# Substitutions in a nanobody against a cupin mannose-6-phosphate isomerase

Target, a mannose-6-phosphate isomerase of the cupin superfamily, or one domain of it: MNIQVVNFEEKFAMISELHSYKVIAQMNDCHFKLVRMKREFIWHSHPETDEVFMIIDGSMQIDLRDRTLTLKQGEMVVIPKGIEHKPSSREECKILLIEPAGTINTGNAGGNLTDVELEWI

Starting binder, a nanobody: QVQLQESGGGLVQSGGSLRLSCAASRNSPDFFWWGWYRQAPGNQRELVASIFLKDDTEYVDSVKGRFTISRDIAENTVYLQMNSLNPEDTAVYYCKGRSLVGGILYSYWGKGTQVTVSS

Structure prediction before any mutation:
Amino acid sequence: MNIQVVNFEEKFAMISELHSYKVIAQMNDCHFKLVRMKREFIWHSHPETDEVFMIIDGSMQIDLRDRTLTLKQGEMVVIPKGIEHKPSSREECKILLIEPAGTINTGNAGGNLTDVELEWI
Amino acid sequence: QVQLQESGGGLVQSGGSLRLSCAASRNSPDFFWWGWYRQAPGNQRELVASIFLKDDTEYVDSVKGRFTISRDIAENTVYLQMNSLNPEDTAVYYCKGRSLVGGILYSYWGKGTQVTVSS
Repeated sequence: MNIQVVNFEEKFAMISELHSYKVIAQMNDCHFKLVRMKREFIWHSHPETDEVFMIIDGSMQIDLRDRTLTLKQGEMVVIPKGIEHKPSSREECKILLIEPAGTINTGNAGGNLTDVELEWI
Repeated sequence: QVQLQESGGGLVQSGGSLRLSCAASRNSPDFFWWGWYRQAPGNQRELVASIFLKDDTEYVDSVKGRFTISRDIAENTVYLQMNSLNPEDTAVYYCKGRSLVGGILYSYWGKGTQVTVSS
């Protein structure tokens, strides 16, 4: 068993692409992912899974269809499955996401499982 | 199956220009992000330019002012205009496209195109 401390600053430095989800840890069936976010992302939902947004550095908004959430460093929210949301941030925001592993079997969403973004760092 | 195909590589003299294209196969999803990477022998693949959505571009410092990324949304194609080339730009260039379908993020890579800049 290899128990390693994860340093967020070191892991964020390994992420070169904005809006790229990099897996840094797993607990049971949940992945812990880091993402660097800037500007508006796109409206989307996760039909089968809840998703945690936790702000490590900076601030962001998450638009819902009925209201807008504002999150700053040290805050988190759980977006329930099926809820459409659009994240945005004026300046770069560093985020920890927590969500179940294994959205790979979503039928004809991509067809090829090797194309799903699941990079560990 | 989504396939990305680069074209436009080749041999060019220092100071010259090349324009790379990368087209997604028919029936590919919309991409929210495109990137151009390059890999010289013995080096890691590096991101040189990206475009987010319509026109939000970023460049690595070494190509700023010389390279321009652009896209044609209707043709599902990304371009890299490379001007003032020098031998250090010699590499295999790869395009990468990213899509979001059904809440799932996907990445697709092209097969690469060789760019060789002679002195």

The site consists mostly of loops, around target residues 16–21, 36–47 and 104–117, and mixes charged and hydrophobic side chains. Numbering runs sequentially along each chain, without an antibody scheme. All structures and outcomes are model predictions, and experiments might show something different.

Each mutant is built on and compared with the running best. At first this is the starting design, which has no reliable placement on the target.

## F52S/K96D/L105A

Problem: How does the binder fare with F52S in CDR2 and K96D/L105A in CDR3?

Solution: The mutant is inferior by the score. It trims two hydrophobic side chains and reverses a charge, but neither design docks reliably, so contacts cannot explain the result.

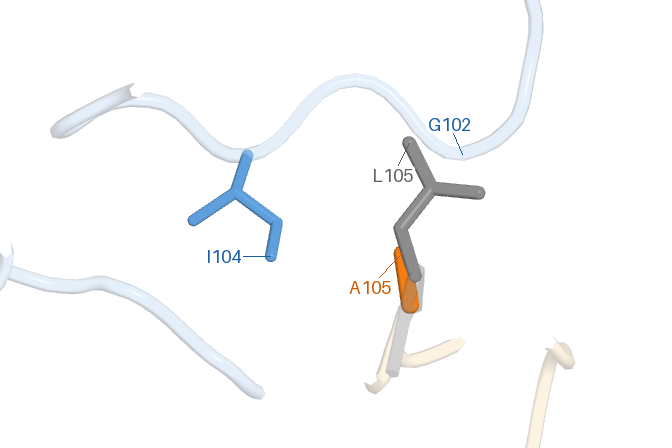
Binder L105A near target G102 and I104, with the old binder laid onto the new pose (old side chain gray, new orange, target blue). Each close-up shows one of several predicted models, with close polar atoms joined by dashes; only those that persist from model to model count as bonds in the text.

## F32K/F52I

Problem: What follows from F32K in CDR1 with F52I in CDR2?

Solution: A weaker binder is expected. Two aromatic rings give way to a charged chain and a branched one, and the placement stays uncertain.

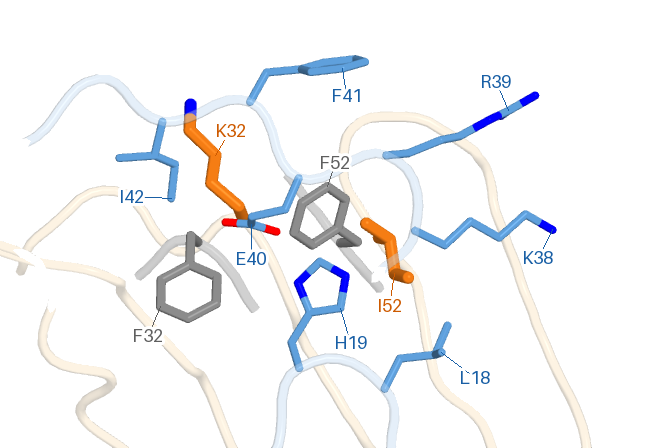
Binder F32K/F52I beside target L18, H19 and K38–I42.

## F52L/D56P/E58Y

Problem: What does F52L/D56P/E58Y, entirely within CDR2, do?

Solution: The combination is predicted to be deleterious. It removes two negative charges and adds a backbone-restricting proline, but no dependable pose shows which matters.

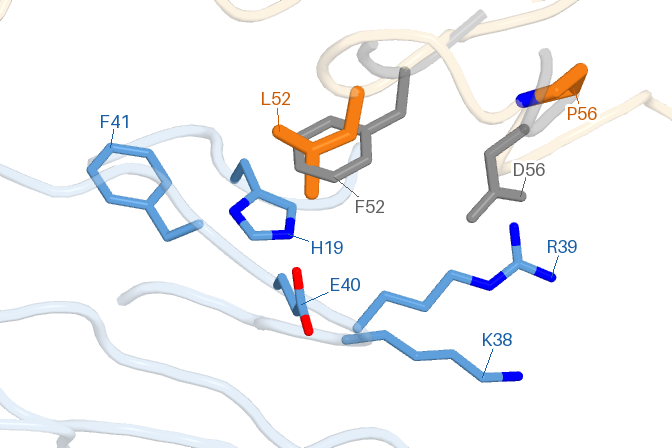
Binder F52L/D56P beside target H19 and K38–F41.

## D56G/L105I/Y108E

Problem: How does D56G in CDR2 combine with L105I/Y108E in CDR3?

Solution: By the score, the result is inferior. Binder position 105 stays hydrophobic while one carboxylate is removed and another added, with no clear binding mode emerging.

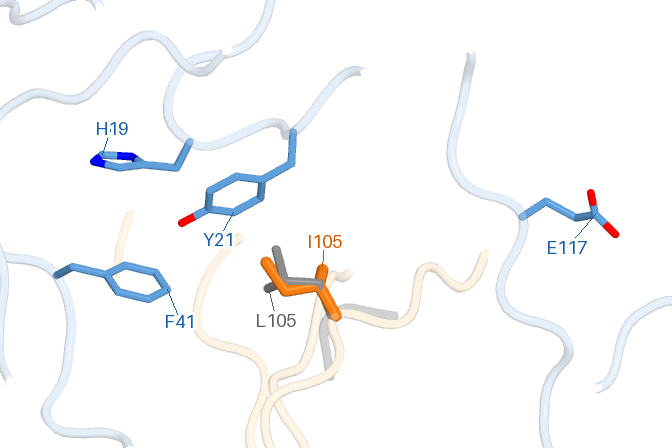
Binder L105I among target H19, Y21, F41 and E117.

## K96L/L100I

Problem: What is the effect of K96L/L100I in CDR3?

Solution: Binding is expected to weaken. The loop loses a positive charge and trades a leucine for its isomer; its contacts remain too uncertain to interpret.

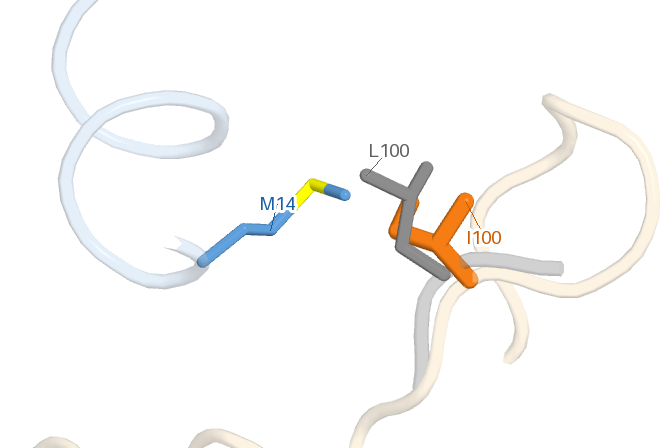
Binder L100I near target M14, with the old binder laid onto the new pose.

## Y106N/S107D

Problem: How do the CDR3 neighbours Y106N/S107D perform?

Solution: They are predicted to be deleterious. An amide replaces a ring and an acid replaces a hydroxyl, again without a settled pose. The starting design remains the running best.

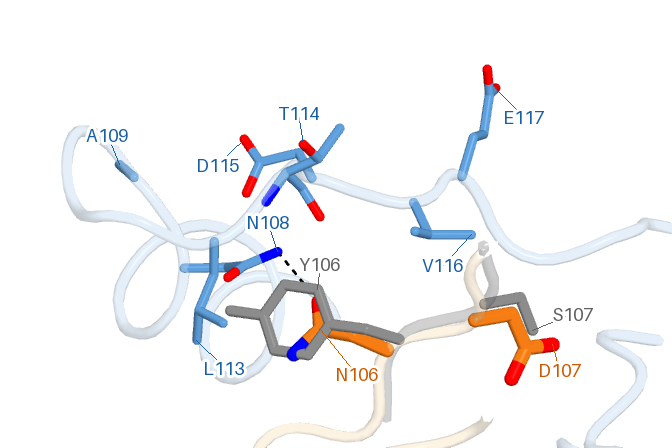
Binder Y106N/S107D beside target N108, A109 and L113–E117.

## L100M/L105Q

Problem: What happens when L100M/L105Q replaces two CDR3 leucines?

Solution: This mutant is expected to be a far stronger binder and becomes the running best, carrying both substitutions forward.

A defined pose now appears. Binder M100 rests against target F41 and I42, a hydrophobic patch suited to flexible methionine. Binder Q105 hydrogen-bonds to the backbone of target H19 and touches target T106, while its own backbone pairs with that of target N105 and G107. Glutamine's amide offers a hydrogen bond that leucine, alanine and isoleucine side chains cannot, which may help anchor the loop. Because the substitutions arrive together, neither earns sole credit.

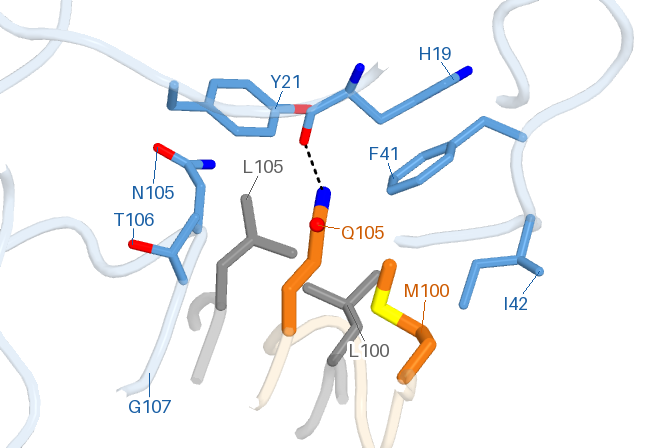
Binder L100M/L105Q with target H19, Y21, F41, I42 and N105–G107.

## F52S/K96F

Problem: How does the running best respond to F52S in CDR2 and K96F in CDR3?

Solution: The pair is predicted to be strongly deleterious, and the defined pose is lost. In the running best, binder F52 lies against target L18, H19 and R39, and binder K96 forms a salt bridge with target E17. Serine offers little packing surface and phenylalanine has no charge, so either loss could be responsible.

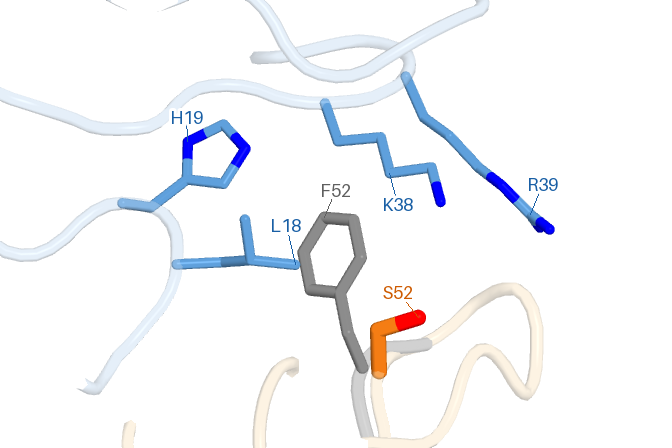
Binder F52S near target L18, H19, K38 and R39, with the mutant laid onto the earlier design's pose.

## L53N/M100I/S107A

Problem: What comes of L53N in CDR2 with M100I/S107A in CDR3?

Solution: This mutant is inferior by the score. Binder position 53 trades packing against target R39 for a hydrogen bond to the target E40 backbone, while binder I100 still meets target F41 and I42. Binder S107 only grazes target G107 and A109, whereas A107 makes a backbone bond with target D115 and contacts E117. The pose shifts, taking binder F52 off target L18 and R39 and onto F41. These mixed changes single out no cause.

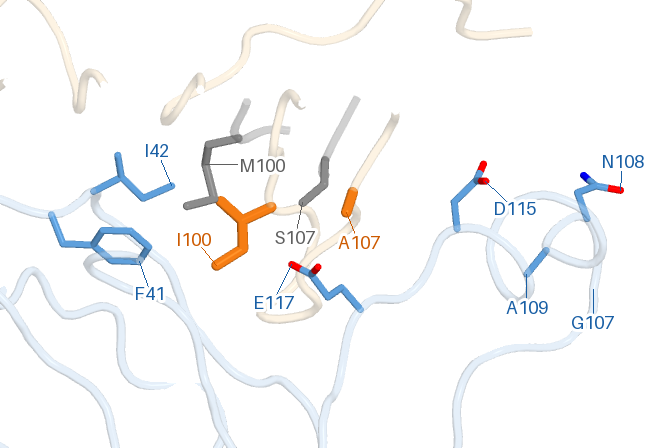
Binder M100I/S107A with target F41, I42, G107–A109, D115 and E117.

## E58D/Y106F

Problem: How do the conservative substitutions E58D in CDR2 and Y106F in CDR3 fare?

Solution: Weaker binding is expected. Binder E58 forms a salt bridge with target R36, despite lying near the like-charged target E92; the shorter D58 pairs with target R39 instead. As the pose shifts, binder ring 106 leaves target G107 for T106, A109, G111, D115 and V116. Binder F52 and L53 both lose target R39, so CDR2 losses may outweigh the ring's broader packing.

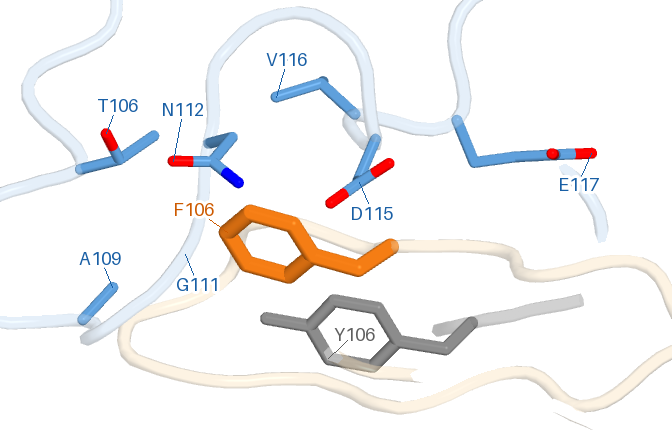
Binder Y106F among target T106, A109, G111, D115 and V116.

## F52V/G103F/S107L

Problem: What results from F52V in CDR2 with G103F/S107L in CDR3?

Solution: The mutant is far inferior by the score. The smaller binder V52 keeps target L18 but gives up H19 and R39. Added bulk elsewhere finds little purchase: binder F103 merely brushes target H44, as binder L107 does target T106 and L113. Binder R98 also loses its hydrogen bond to the target H19 backbone, suggesting a looser hold on that loop.

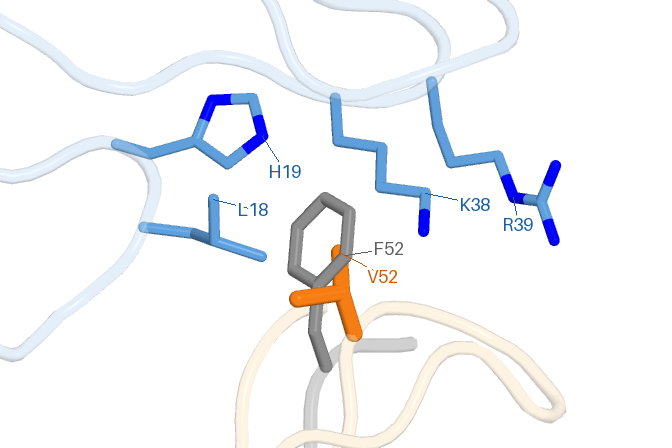
Binder F52V beside target L18, H19, K38 and R39.

## L53M/E58D/Y106K

Problem: What is predicted for L53M/E58D in CDR2 with Y106K in CDR3?

Solution: A much weaker binder is expected. Binder M53 leaves target R39 and skims E40 and I42, while binder K106 only grazes target T106 and G107. Binder D58 has no steady partner, and binder D56 loses its salt bridge to target K38. Giving up charge pairing with both target R36 and K38 probably contributes.

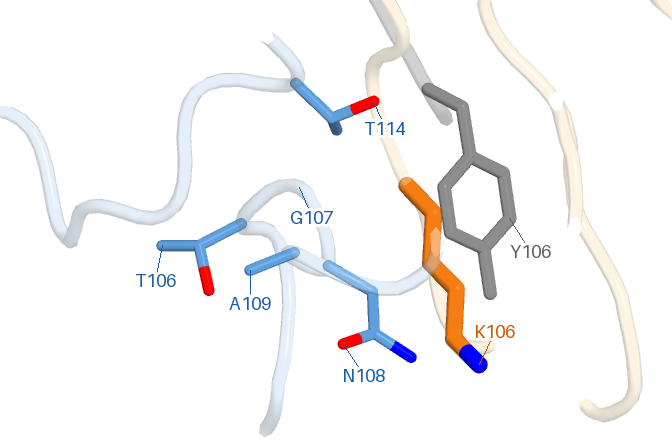
Binder Y106K near target T106–A109 and T114.

## E58L/Y106Q

Problem: How does E58L in CDR2 work alongside Y106Q in CDR3?

Solution: The pair is predicted to be highly deleterious, leaving no trustworthy pose. Leucine cannot reproduce the salt bridge from binder E58 to target R36, and glutamine lacks the ring that rests on target G107. Their separate costs are unknown.

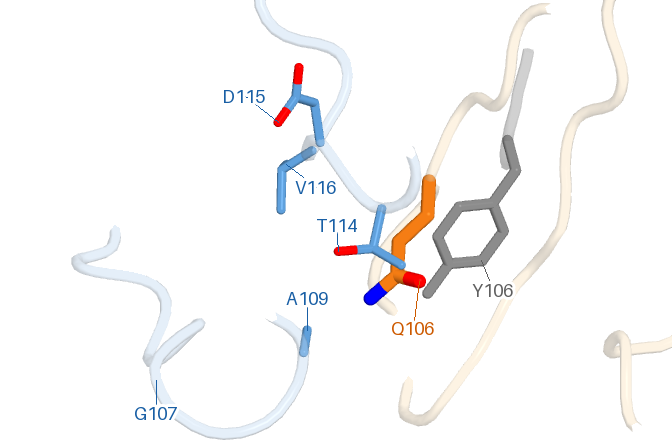
Binder Y106Q near target G107, A109 and T114–V116.

## D56N/G103N/Y106F

Problem: What does D56N in CDR2 do together with G103N/Y106F in CDR3?

Solution: The combination is inferior by the score. Binder N103 gains a hydrogen bond to target H46, and binder ring 106 moves from target G107 to A109. However, binder D56 forms salt bridges with target K38 and R39, whereas neutral N56 only hydrogen-bonds and packs with R39. The missing charge may cost more than the new bond returns.

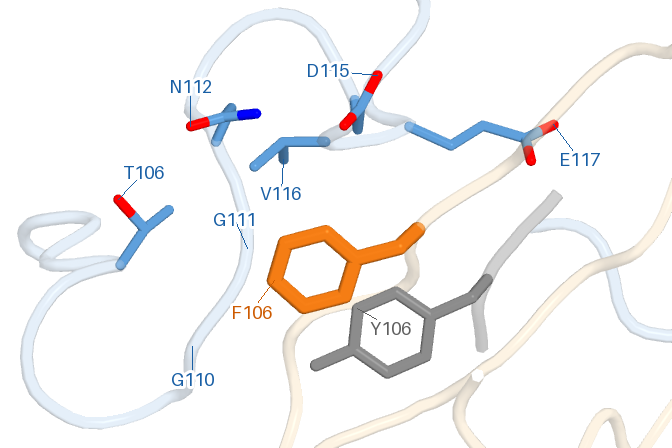
Binder Y106F with target T106, G110–N112 and D115–E117.

## F52L/Y106F/S107A

Problem: What follows from F52L in CDR2 with Y106F/S107A in CDR3?

Solution: The mutant is superior by the score and becomes the running best, keeping all three substitutions.

Binder L52 retains target L18 and H19, though not R39. In a shifted pose, binder F106 nestles against target T106, G111, D115 and V116, and binder A107 bonds backbone to backbone with target D115 and touches E117. Binder F32 gains target F41 and I42, and binder K54 forms a salt bridge with target E40, although binder L53, D56 and Y108 each lose some packing.

Each substitution also occurs in an inferior mutant, so context seems to matter. Here CDR3 may benefit from reseating while CDR2 keeps both D56 and E58.

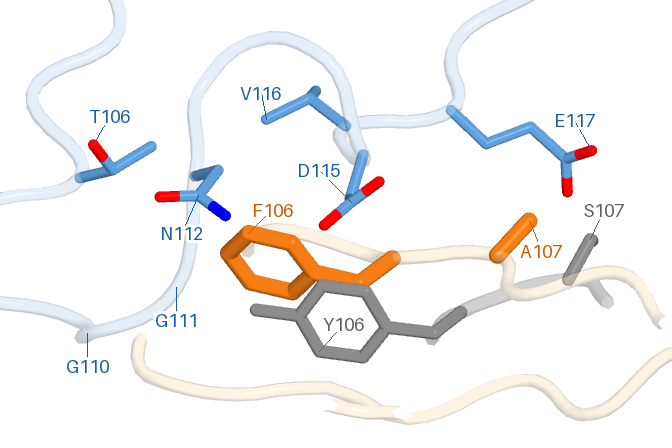
Binder Y106F/S107A with target T106, G110–N112 and D115–E117.

## L53H/E58D/V101R

Problem: How does L53H/E58D in CDR2 fare with V101R in CDR3?

Solution: The set is predicted to be deleterious and is not kept. Binder H53 adds hydrogen bonds to the backbone of target E40 and F41, and binder R101 adds one to that of target A109. Yet binder D58 again takes target R39 instead of R36, binder L47 and L52 lose target S16 and L18 respectively, and binder K54 loses target E40. The new bonds apparently do not compensate.

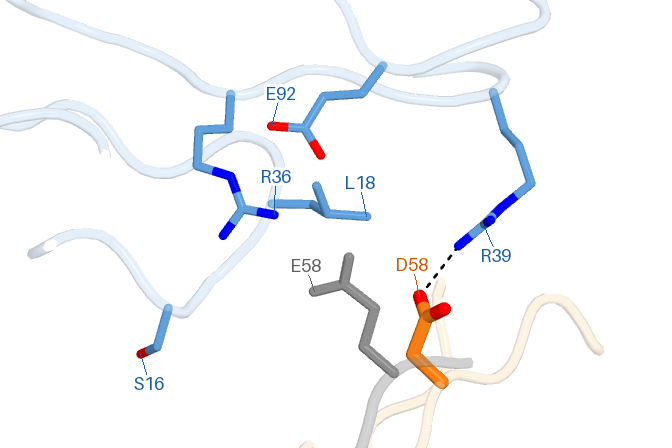
Binder E58D among target S16, L18, R36, R39 and E92.

## The design and the target's preferences

The overall best carries F52L/L100M/L105Q/Y106F/S107A. It has a confidently modelled interface and is expected to be a far stronger binder than the start.

Final sequence: QVQLQESGGGLVQSGGSLRLSCAASRNSPDFFWWGWYRQAPGNQRELVASILLKDDTEYVDSVKGRFTISRDIAENTVYLQMNSLNPEDTAVYYCKGRSMVGGIQFAYWGKGTQVTVSS

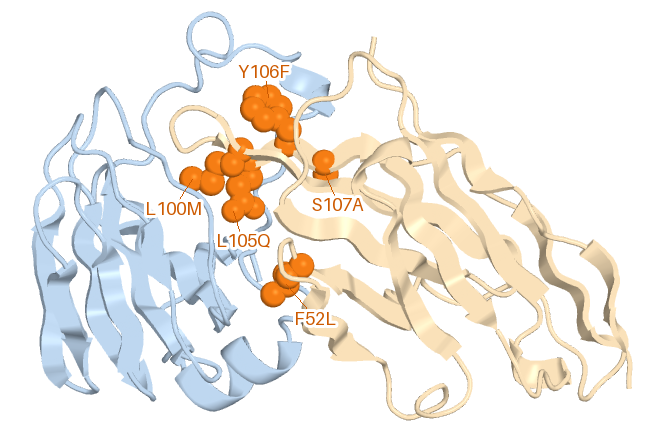
The final complex, target pale blue and binder pale orange, with side chains that differ from the start as orange spheres.

In CDR3, the predictions favor flexible, hydrophobic M100 against target Y21, F41 and H44, together with an amide at binder 105 that reaches the target H19 backbone. Binder F106 supplies aromatic packing beside small A107, and the backbones of binder Q105 and A107 pair with target E117 and D115, respectively. Outside this loop, hydrophobic binder F32 and L52 together cover target L18, H19, F41 and I42.

The predictions also favor matched charges: basic binder K96 and R98 facing target E17 and E117, binder K54 facing target E40, acidic binder D56 facing target K38 and R39, and binder E58 reaching target R36.

They disfavor mutants that remove the charge at binder 56 or 96, shorten or neutralize 58, shrink 52 to serine or valine, or replace the ring at 106 with a polar chain. Every mutant combines substitutions, so each of these preferences remains an inference.